Client: Which surface of the target does the binder cover?

Consultant: The target is an HTH LytTR-type domain-containing protein from Enterococcus, possibly just one domain of it. The binder, a helical miniprotein of 70 residues, covers a patch of loops, short strands and the start of a helix. All structures and outcomes here are model predictions, untested by experiment.

Client: The target sequence is: MRIVFKKNTQIKELSITVEKASKDEEVDQLLCYLNDYAQNEKILTIEKEGEIYKLPFVEILWIEVMGDYTSIYTDTTSLRVRKTLQSIEAKLPTNQFVRTSRHTLVNINKIKKIESSFSGTMSAILLNNQMIHVSRKYWQNMKQRILAND

The starting binder is: DLASFFAFLYFNMRTEEFLRIMRQFFGEEFMRRLREMVEAGDQMDDDSEDEFMERLYRMISAELERMRNQ

Here is the predicted structure of the unmutated complex.
């Protein structure tokens, strides 16, 4: 399968064209995947204790590992799940969420400011005033991601 | 303060680049201790970083004060 990005300034919305001699099982499976992507691109879906939770990405402030559990924080609530940070990160858009440490993901759009301490450490202050530690290993990537969007 | 600035430099650059810059300001004995500390710091996990950064700041601050008093 060949995948190519072509810049076309006459097209303002993302367009995907699938071409093959016939619509076979491979094409059907790909179209099903693309349709699911288009329907779920704004929502994180998590199963916990037989229940299904749907969290819009825009409501998530940060995600943190605490022992064997990972907590997903919004303005109003938290959801604690027995899933790894890596598995949750894989379900999140990389243009909206960034690692701040081994234990923490932050929604870039929820960062109010970033400040330094007298000892040179960095913290991200979220819109709800929660303070999130930024690890040295993750700071350069985080800074690059934040500054890339103007 | 100058010690805070040097701690900021360590946070914002690779360890070898930091040490190369610091060598322009500090003597060989301090640089030996500084290198040992930051190389040990490169091996620690995120949970110890705040304490490490504070120790780094205090080490640099103490050396700056010693140099000022000489």
């Amino acid at each position: 399968m060949r995948i190519v990005f072509k810049k076309n300034t006459q097209i303002k919305e993302l367009s995907i064209t699938v071409e093959k001699a016939s619509k076979d099982e491979e094409v059907d499976q790909l179209l099903c995947y693309l349709n699911d992507y288009a329907q779920n691109e704004k929502i994180l879906t998590i199963e916990k204790e037989g229940e299904i939770y749907k969290l819009p990405f825009v409501e998530i402030l940060w995600i943190e590992v605490m022992g064997d559990y990972t907590s997903i924080y919004t303005d109003t609530t938290s959801l604690r799940v027995r899933k790894t940070l890596q598995s949750i990160e894989a379900k999140l858009p990389t243009n909206q969420f960034v690692r701040t440490s081994r234990h923490t993901l932050v929604n870039i759009n929820k960062i109010k400011k970033i400040e330094s301490s007298f000892s040179g450490t960095m913290s991200a202050i979220l819109l709800n005033n929660q303070m999130i530690h930024v690890s040295r290993k993750y700071w350069q990537n985080m800074k690059q991601r934040i500054l890339a969007n103007d | 303060d100058l010690a805070s600035f040097f701690a900021f430099l360590y946070f914002n650059m690779r360890t070898e680049e930091f040490l190369r810059i610091m060598r322009q300001f500090f003597g060989e004995e301090f640089m030996r201790r500084l290198r040992e500390m930051v190389e040990a710091g490169d091996q620690m996990d995120d949970d110890s970083e705040d304490e490490f950064m504070e120790r780094l700041y205090r080490m640099i601050s103490a050396e700056l004060e010693r140099m000022r008093n000489q």

Would R14Q with D46Y make the binder better?

Consultant: Probably not; it looks worse. Binder position 14, in a loop, only grazes target R136 either way. In helix 4, D46 hydrogen-bonds to target S135 and the R102 backbone, while tyrosine only rests against S135. Those lost bonds may be the cost, but the two mutations aren't separated. The starting design remains the current lead.

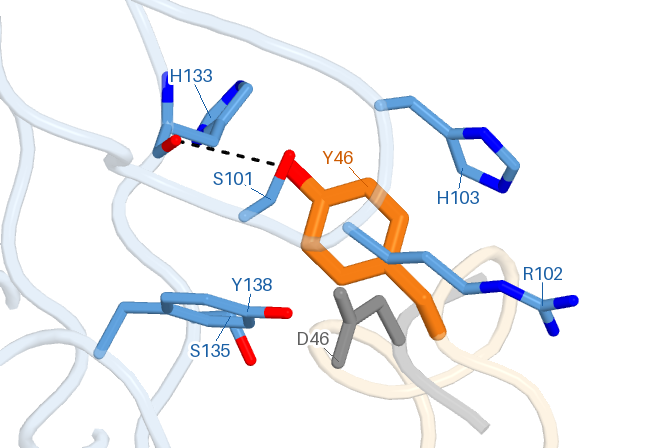
D46Y near target R102 and S135, with the old side chain gray, the new one orange and target residues blue. In every panel, a dashed line is a polar contact in that particular model; the discussion ignores those that don't recur across predictions.

Client: What's the binding verdict on F11Y?

Consultant: Unfavorable: weaker predicted binding. In helix 1, F11 lies against target G120, T121, M122, S135, R136 and W139. Tyrosine keeps these contacts and adds hydrogen bonds to the V134 and R136 backbones. Elsewhere, binder N12 gains a bond to target K143, and binder E54 leaves target F118. The contacts don't readily explain the decline.

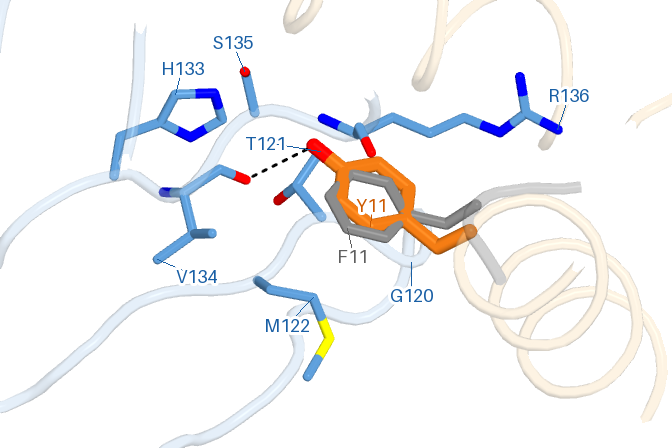
F11Y with target M122, V134 and R136.

Client: Is E49K expected to increase affinity for the target?

Consultant: No; a large decrease is expected. E49, in helix 4, sits against target S135 and R136 and hydrogen-bonds to the R136 backbone. With lysine, no reliable bound arrangement emerges. It cannot accept that bond, and its positive charge may repel the arginine.

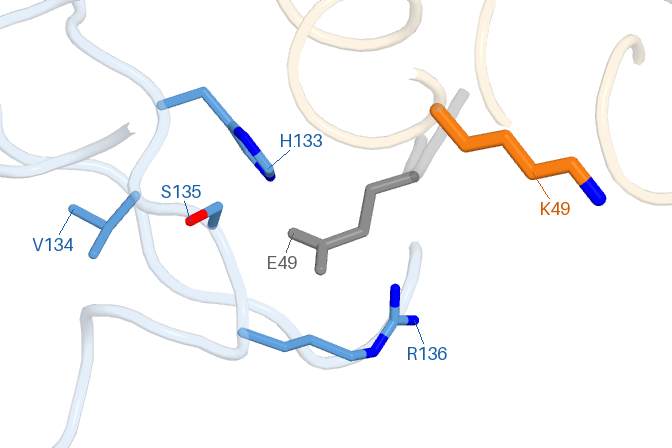
E49K beside target S135 and R136.

Client: Is the E49M variant predicted to bind more weakly than the current lead, or more strongly?

Consultant: Much more weakly, the predictions say. Again the binder finds no convincing placement. Methionine is uncharged, so repulsion alone can't explain both results; losing the carboxylate is the likelier common cause.

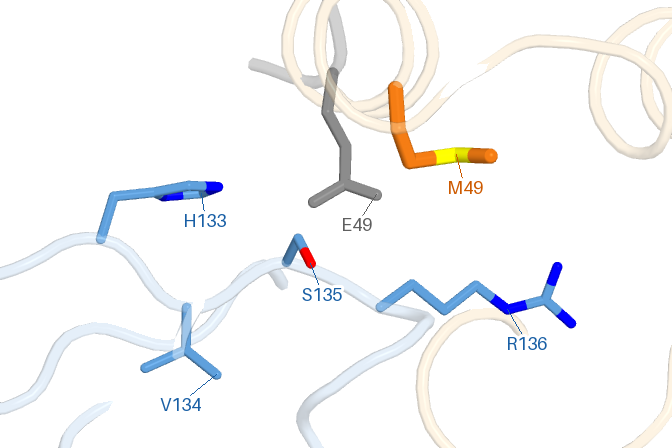
E49M beside target S135 and R136.

Client: Would D50I make the binder better?

Consultant: Probably, yes. D50, in helix 4, hardly reaches target T121 and H133. Isoleucine packs against H133, and binder D46 gains contact with target S101. A nonpolar side chain plausibly covers the histidine ring better than a short, charged one. This becomes the current lead.

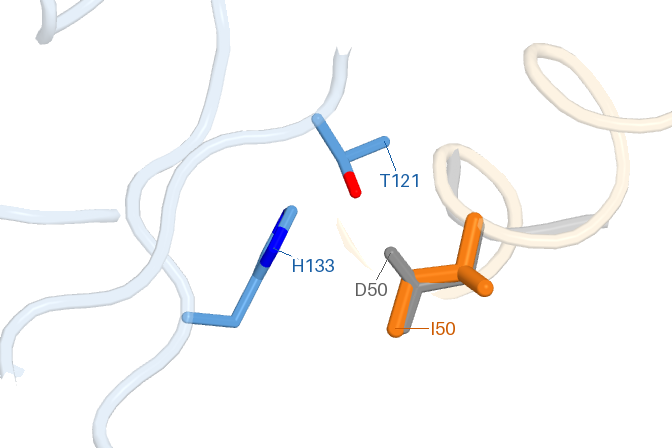
D50I with target T121 and H133.

Client: What's the verdict on N12S?

Consultant: Indifferent: no real change in predicted binding. At the end of helix 1, serine loses asparagine's hydrogen bond to target W139 but keeps the backbone bond to Q140. The side-chain bond therefore seems dispensable. The current lead stays.

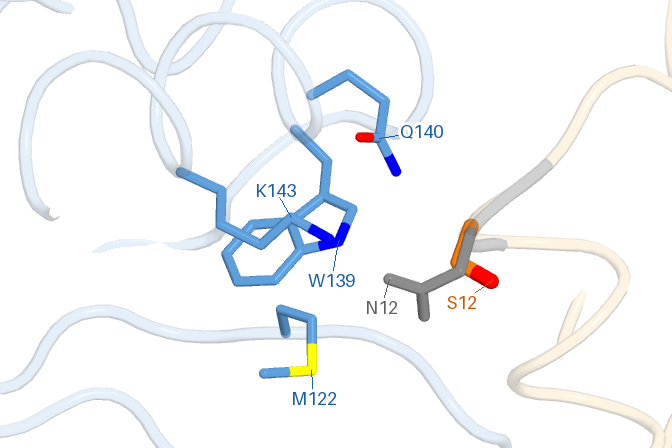
N12S near target W139 and Q140.

Client: Is N12S together with D46E expected to increase affinity?

Consultant: Yes, an increase is expected. S12 behaves as before. The longer E46 keeps aspartate's hydrogen bonds and now also packs against target R102, which forms a new salt bridge with binder D45. Since N12S alone was neutral, D46E probably drives the gain, though it never appears without S12. Both enter the current lead.

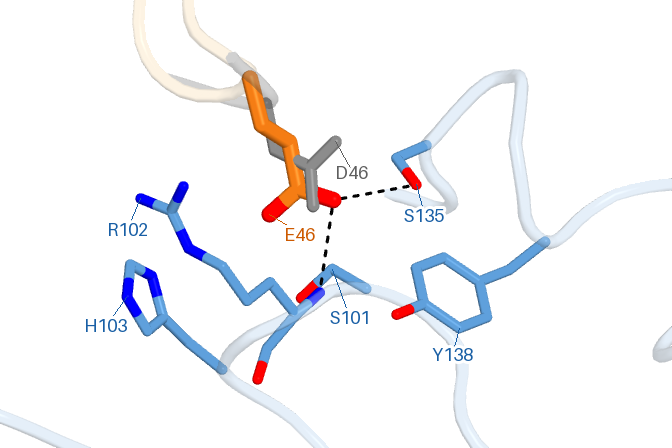
D46E with target S101, R102 and S135.

Client: On this background, is the F11Y variant predicted to bind more weakly or more strongly?

Consultant: More strongly, as modelled. Tyrosine gives up contact with target G120, keeps the remaining packing and hydrogen-bonds to the V134 backbone. This time binder E54 stays on target F118. The reversal suggests that the hydroxyl's value depends on how the rest of the binder sits. Y11 joins the current lead.

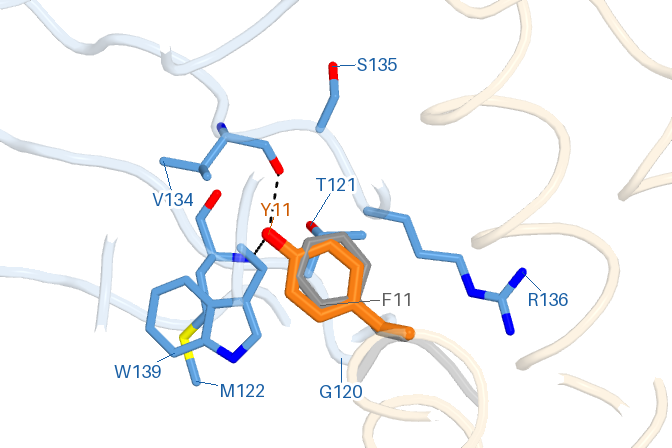
F11Y among target M122, V134, R136 and W139.

Client: Would E46K make the binder better?

Consultant: Probably not; it looks worse. Lysine merely brushes target H103, abandoning glutamate's packing and hydrogen bonds around S101, R102 and S135. Binder D45 also loses its salt bridge. A positive charge seems a poor substitute for a hydrogen-bond acceptor beside R102.

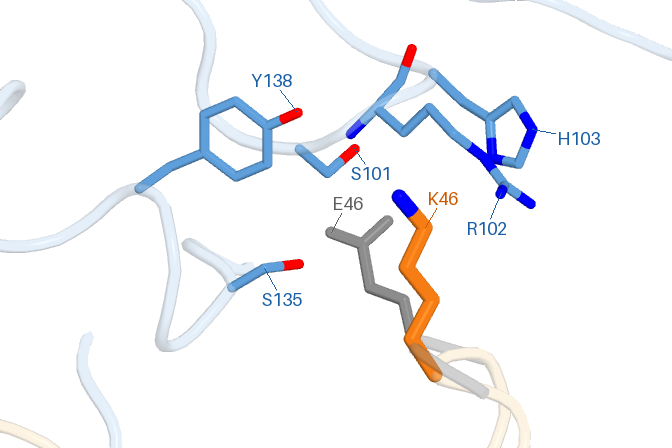
E46K near target R102, H103 and S135.

Client: What's the binding verdict on F8Y?

Consultant: Indifferent: no real change is predicted. In the current lead, F8 of helix 1 rests on target G120 and M122. Tyrosine does too, adding a hydrogen bond to W139 that may only repay the cost of shedding water. F8 stays.

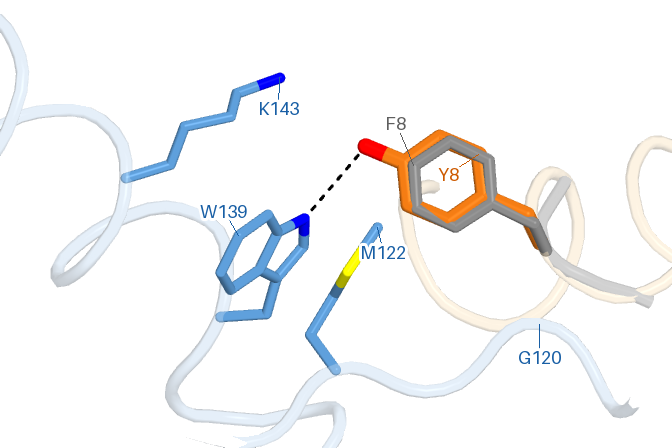
F8Y with target G120, M122 and W139.

Client: Is Y10N expected to increase affinity?

Consultant: No; a sharp decrease is expected. Y10, in helix 1, lies against target R136 and hydrogen-bonds to it through both side chain and backbone. With asparagine, the complex can't be modelled with confidence. Aromatic rings pair well with arginine, and a small amide probably can't replace that surface.

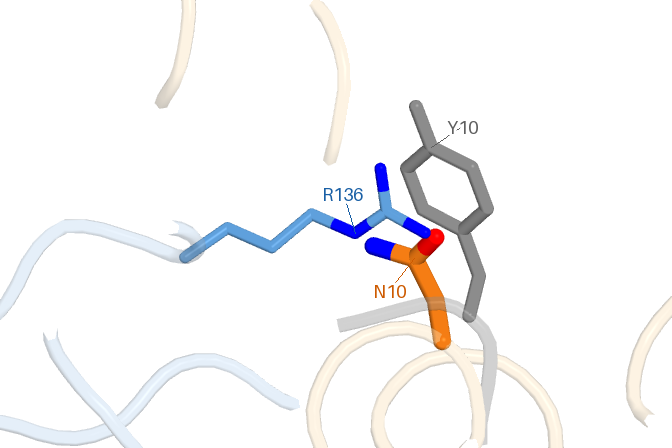
Y10N beside target R136, with the variant laid onto the earlier design's pose.

Client: Would the A7F variant be expected to bind more weakly than the current lead, or more strongly?

Consultant: Far more weakly, the predictions suggest. A7, in helix 1, just skims target S119 and G120. Phenylalanine packs on both, but binder S4 loses its hydrogen bond to the target F118 backbone, and binder F8 leaves G120 and M122. The bulky ring appears to wedge its neighbors away.

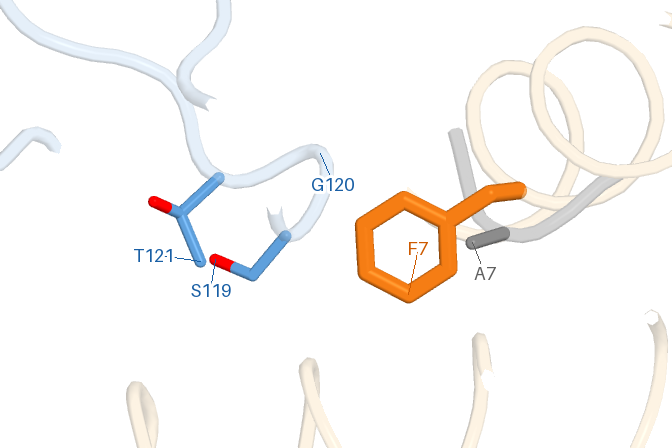
A7F against target S119 and G120.

Client: Would F8D make the binder better?

Consultant: Probably not; it looks much worse. Aspartate loses the ring's packing on target G120 and M122, only grazing S116 and G120. Small contact gains at binder A7 and Y11 don't compensate. With tyrosine tolerated, this spot seems to want a large, mostly nonpolar side chain.

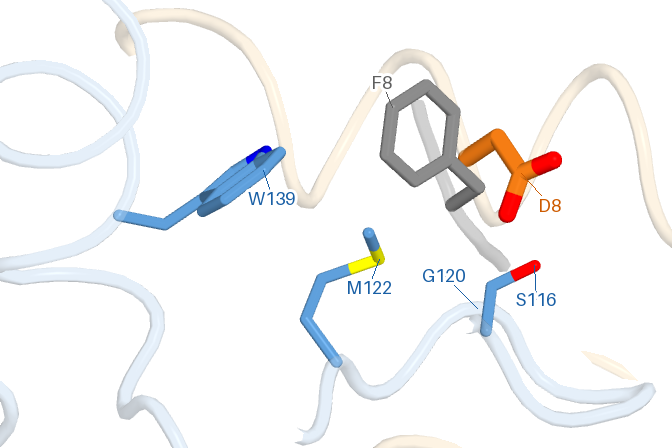
F8D near target S116, G120 and M122.

Client: What's the verdict on E49K in the current lead?

Consultant: Very unfavorable: much weaker predicted binding. E49 now hydrogen-bonds to target H133 as well as the R136 backbone. Lysine again leaves no dependable pose, so the improvements elsewhere don't rescue it.

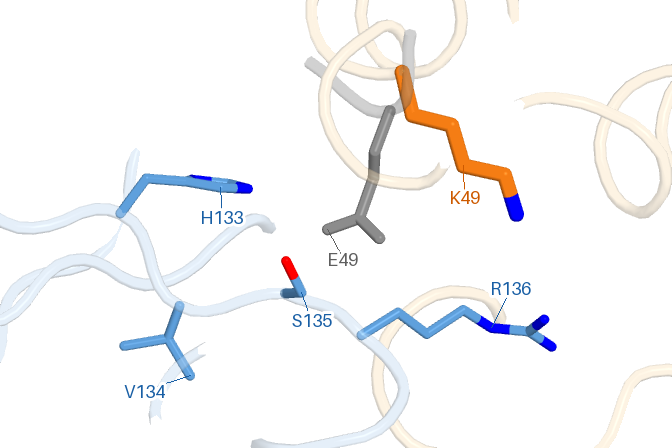
E49K with target H133, S135 and R136.

Client: Is E49M expected to increase affinity here?

Consultant: No; a large decrease is expected. This time methionine does settle against target S135 and R136, but both hydrogen bonds are gone. Filling the space apparently isn't enough without the carboxylate.

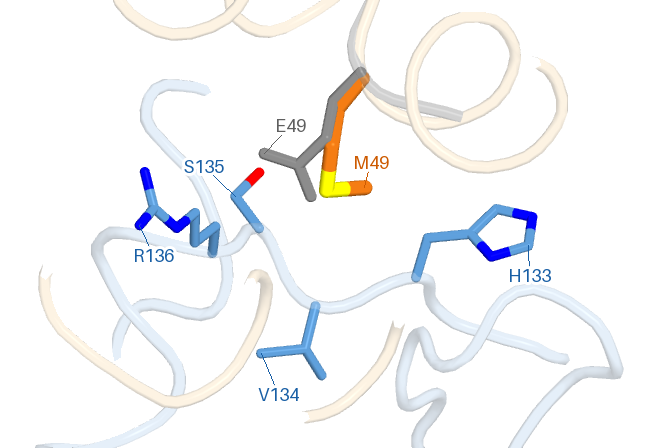
E49M with target H133, S135 and R136.

Client: Is the variant with S4A and E54D predicted to bind more weakly or more strongly?

Consultant: More weakly, as modelled. In helix 1, alanine lacks the hydroxyl that bonds S4 to the target F118 backbone. In helix 4, the shorter D54 trades packing on F118 for a hydrogen bond to S119. Both loosen the hold on F118, and either could be responsible.

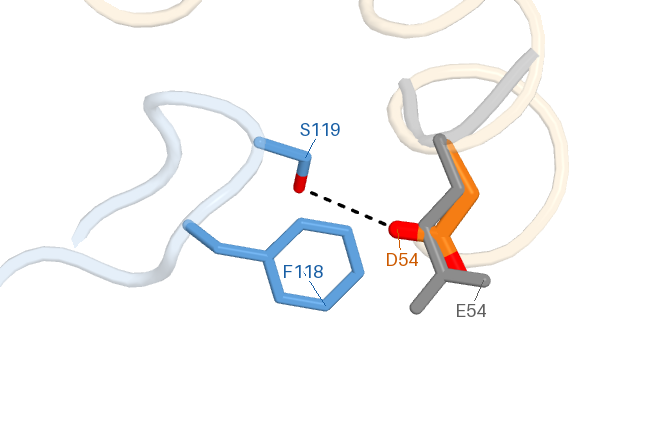
E54D beside target F118 and S119.

Client: Would E46I make the binder better?

Consultant: Probably not; it looks worse. Isoleucine makes only glancing contact with target S101, H103 and S135. Glutamate's hydrogen bonds disappear, as does binder D45's salt bridge to target R102. The side chain that helped at position 50 seems unsuited to this polar site.

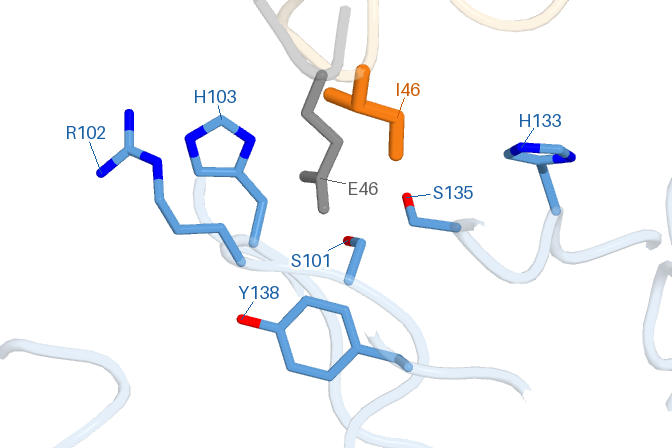
E46I near target S101, R102, H103 and S135.

Client: What's the binding verdict on I50E with Y57M?

Consultant: Unfavorable: weaker predicted binding. E50 still touches target H133 and adds a hydrogen bond to it. Further along helix 4, M57 contacts target F118 and S119 as tyrosine did. The contacts show no obvious loss; restoring a charge or removing a ring could each be the cost.

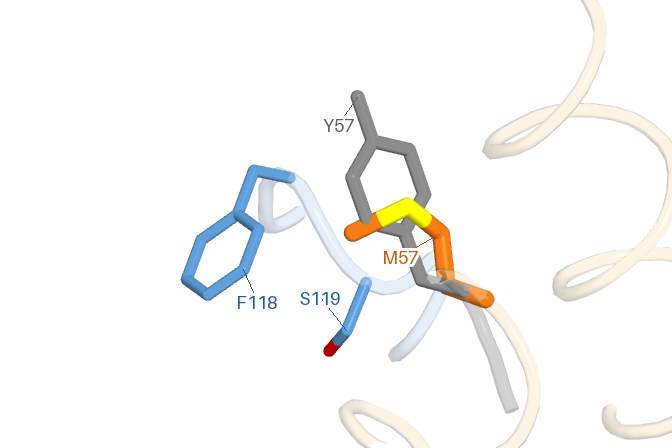
Y57M with target F118 and S119.

Client: Is T15G expected to increase affinity?

Consultant: No; no change is expected. T15, in helix 2, hydrogen-bonds to target R136, which glycine scarcely touches. That bond may be redundant, since binder Y10, M13, D42 and E49 also engage this arginine. T15 stays.

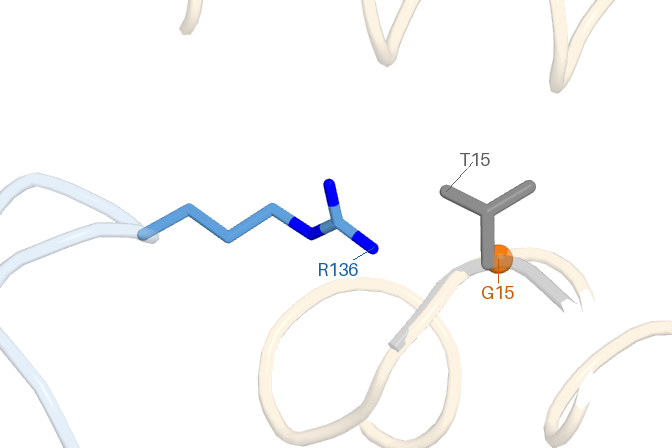
T15G beside target R136.

Client: Which design comes out best overall?

Consultant: The one carrying F11Y, N12S, D46E and D50I. It is predicted to be far better than the start, with a confidently modelled interface.

Its sequence is: DLASFFAFLYYSMRTEEFLRIMRQFFGEEFMRRLREMVEAGDQMDEDSEIEFMERLYRMISAELERMRNQ

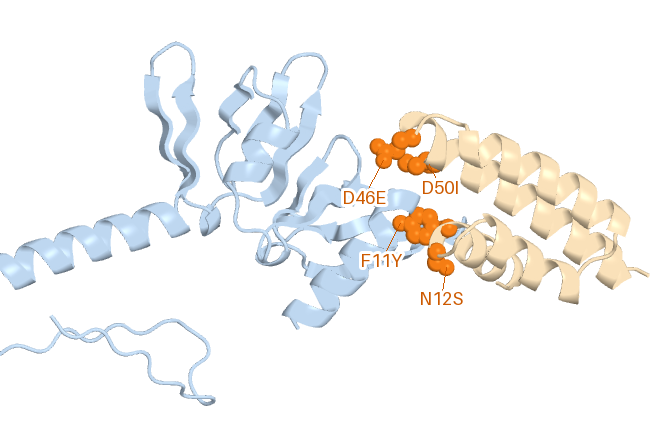
The whole final complex, with the target pale blue, the binder pale orange and side chains that differ from the start as orange spheres.

Client: So what does this target want from a binder?

Consultant: The predictions favor surrounding target R136, with an aromatic ring at binder position 10 and glutamate at 49, which also reaches target H133. They favor an acid at 46, preferably glutamate, for target R102 and S135, and nonpolar isoleucine at 50 against H133. Near target M122, they favor rings at binder positions 8 and 11, with tyrosine at 11 helping only in the later background.

Keep position 7 small and, on less certain evidence, preserve the contacts of binder S4, E54 and Y57 with target F118. The side-chain bonds at 12 and 15 look optional. Avoid removing the acids at 46 and 49, or replacing the rings at 8 and 10 with small polar groups. An extra hydrogen bond does not by itself ensure stronger predicted binding.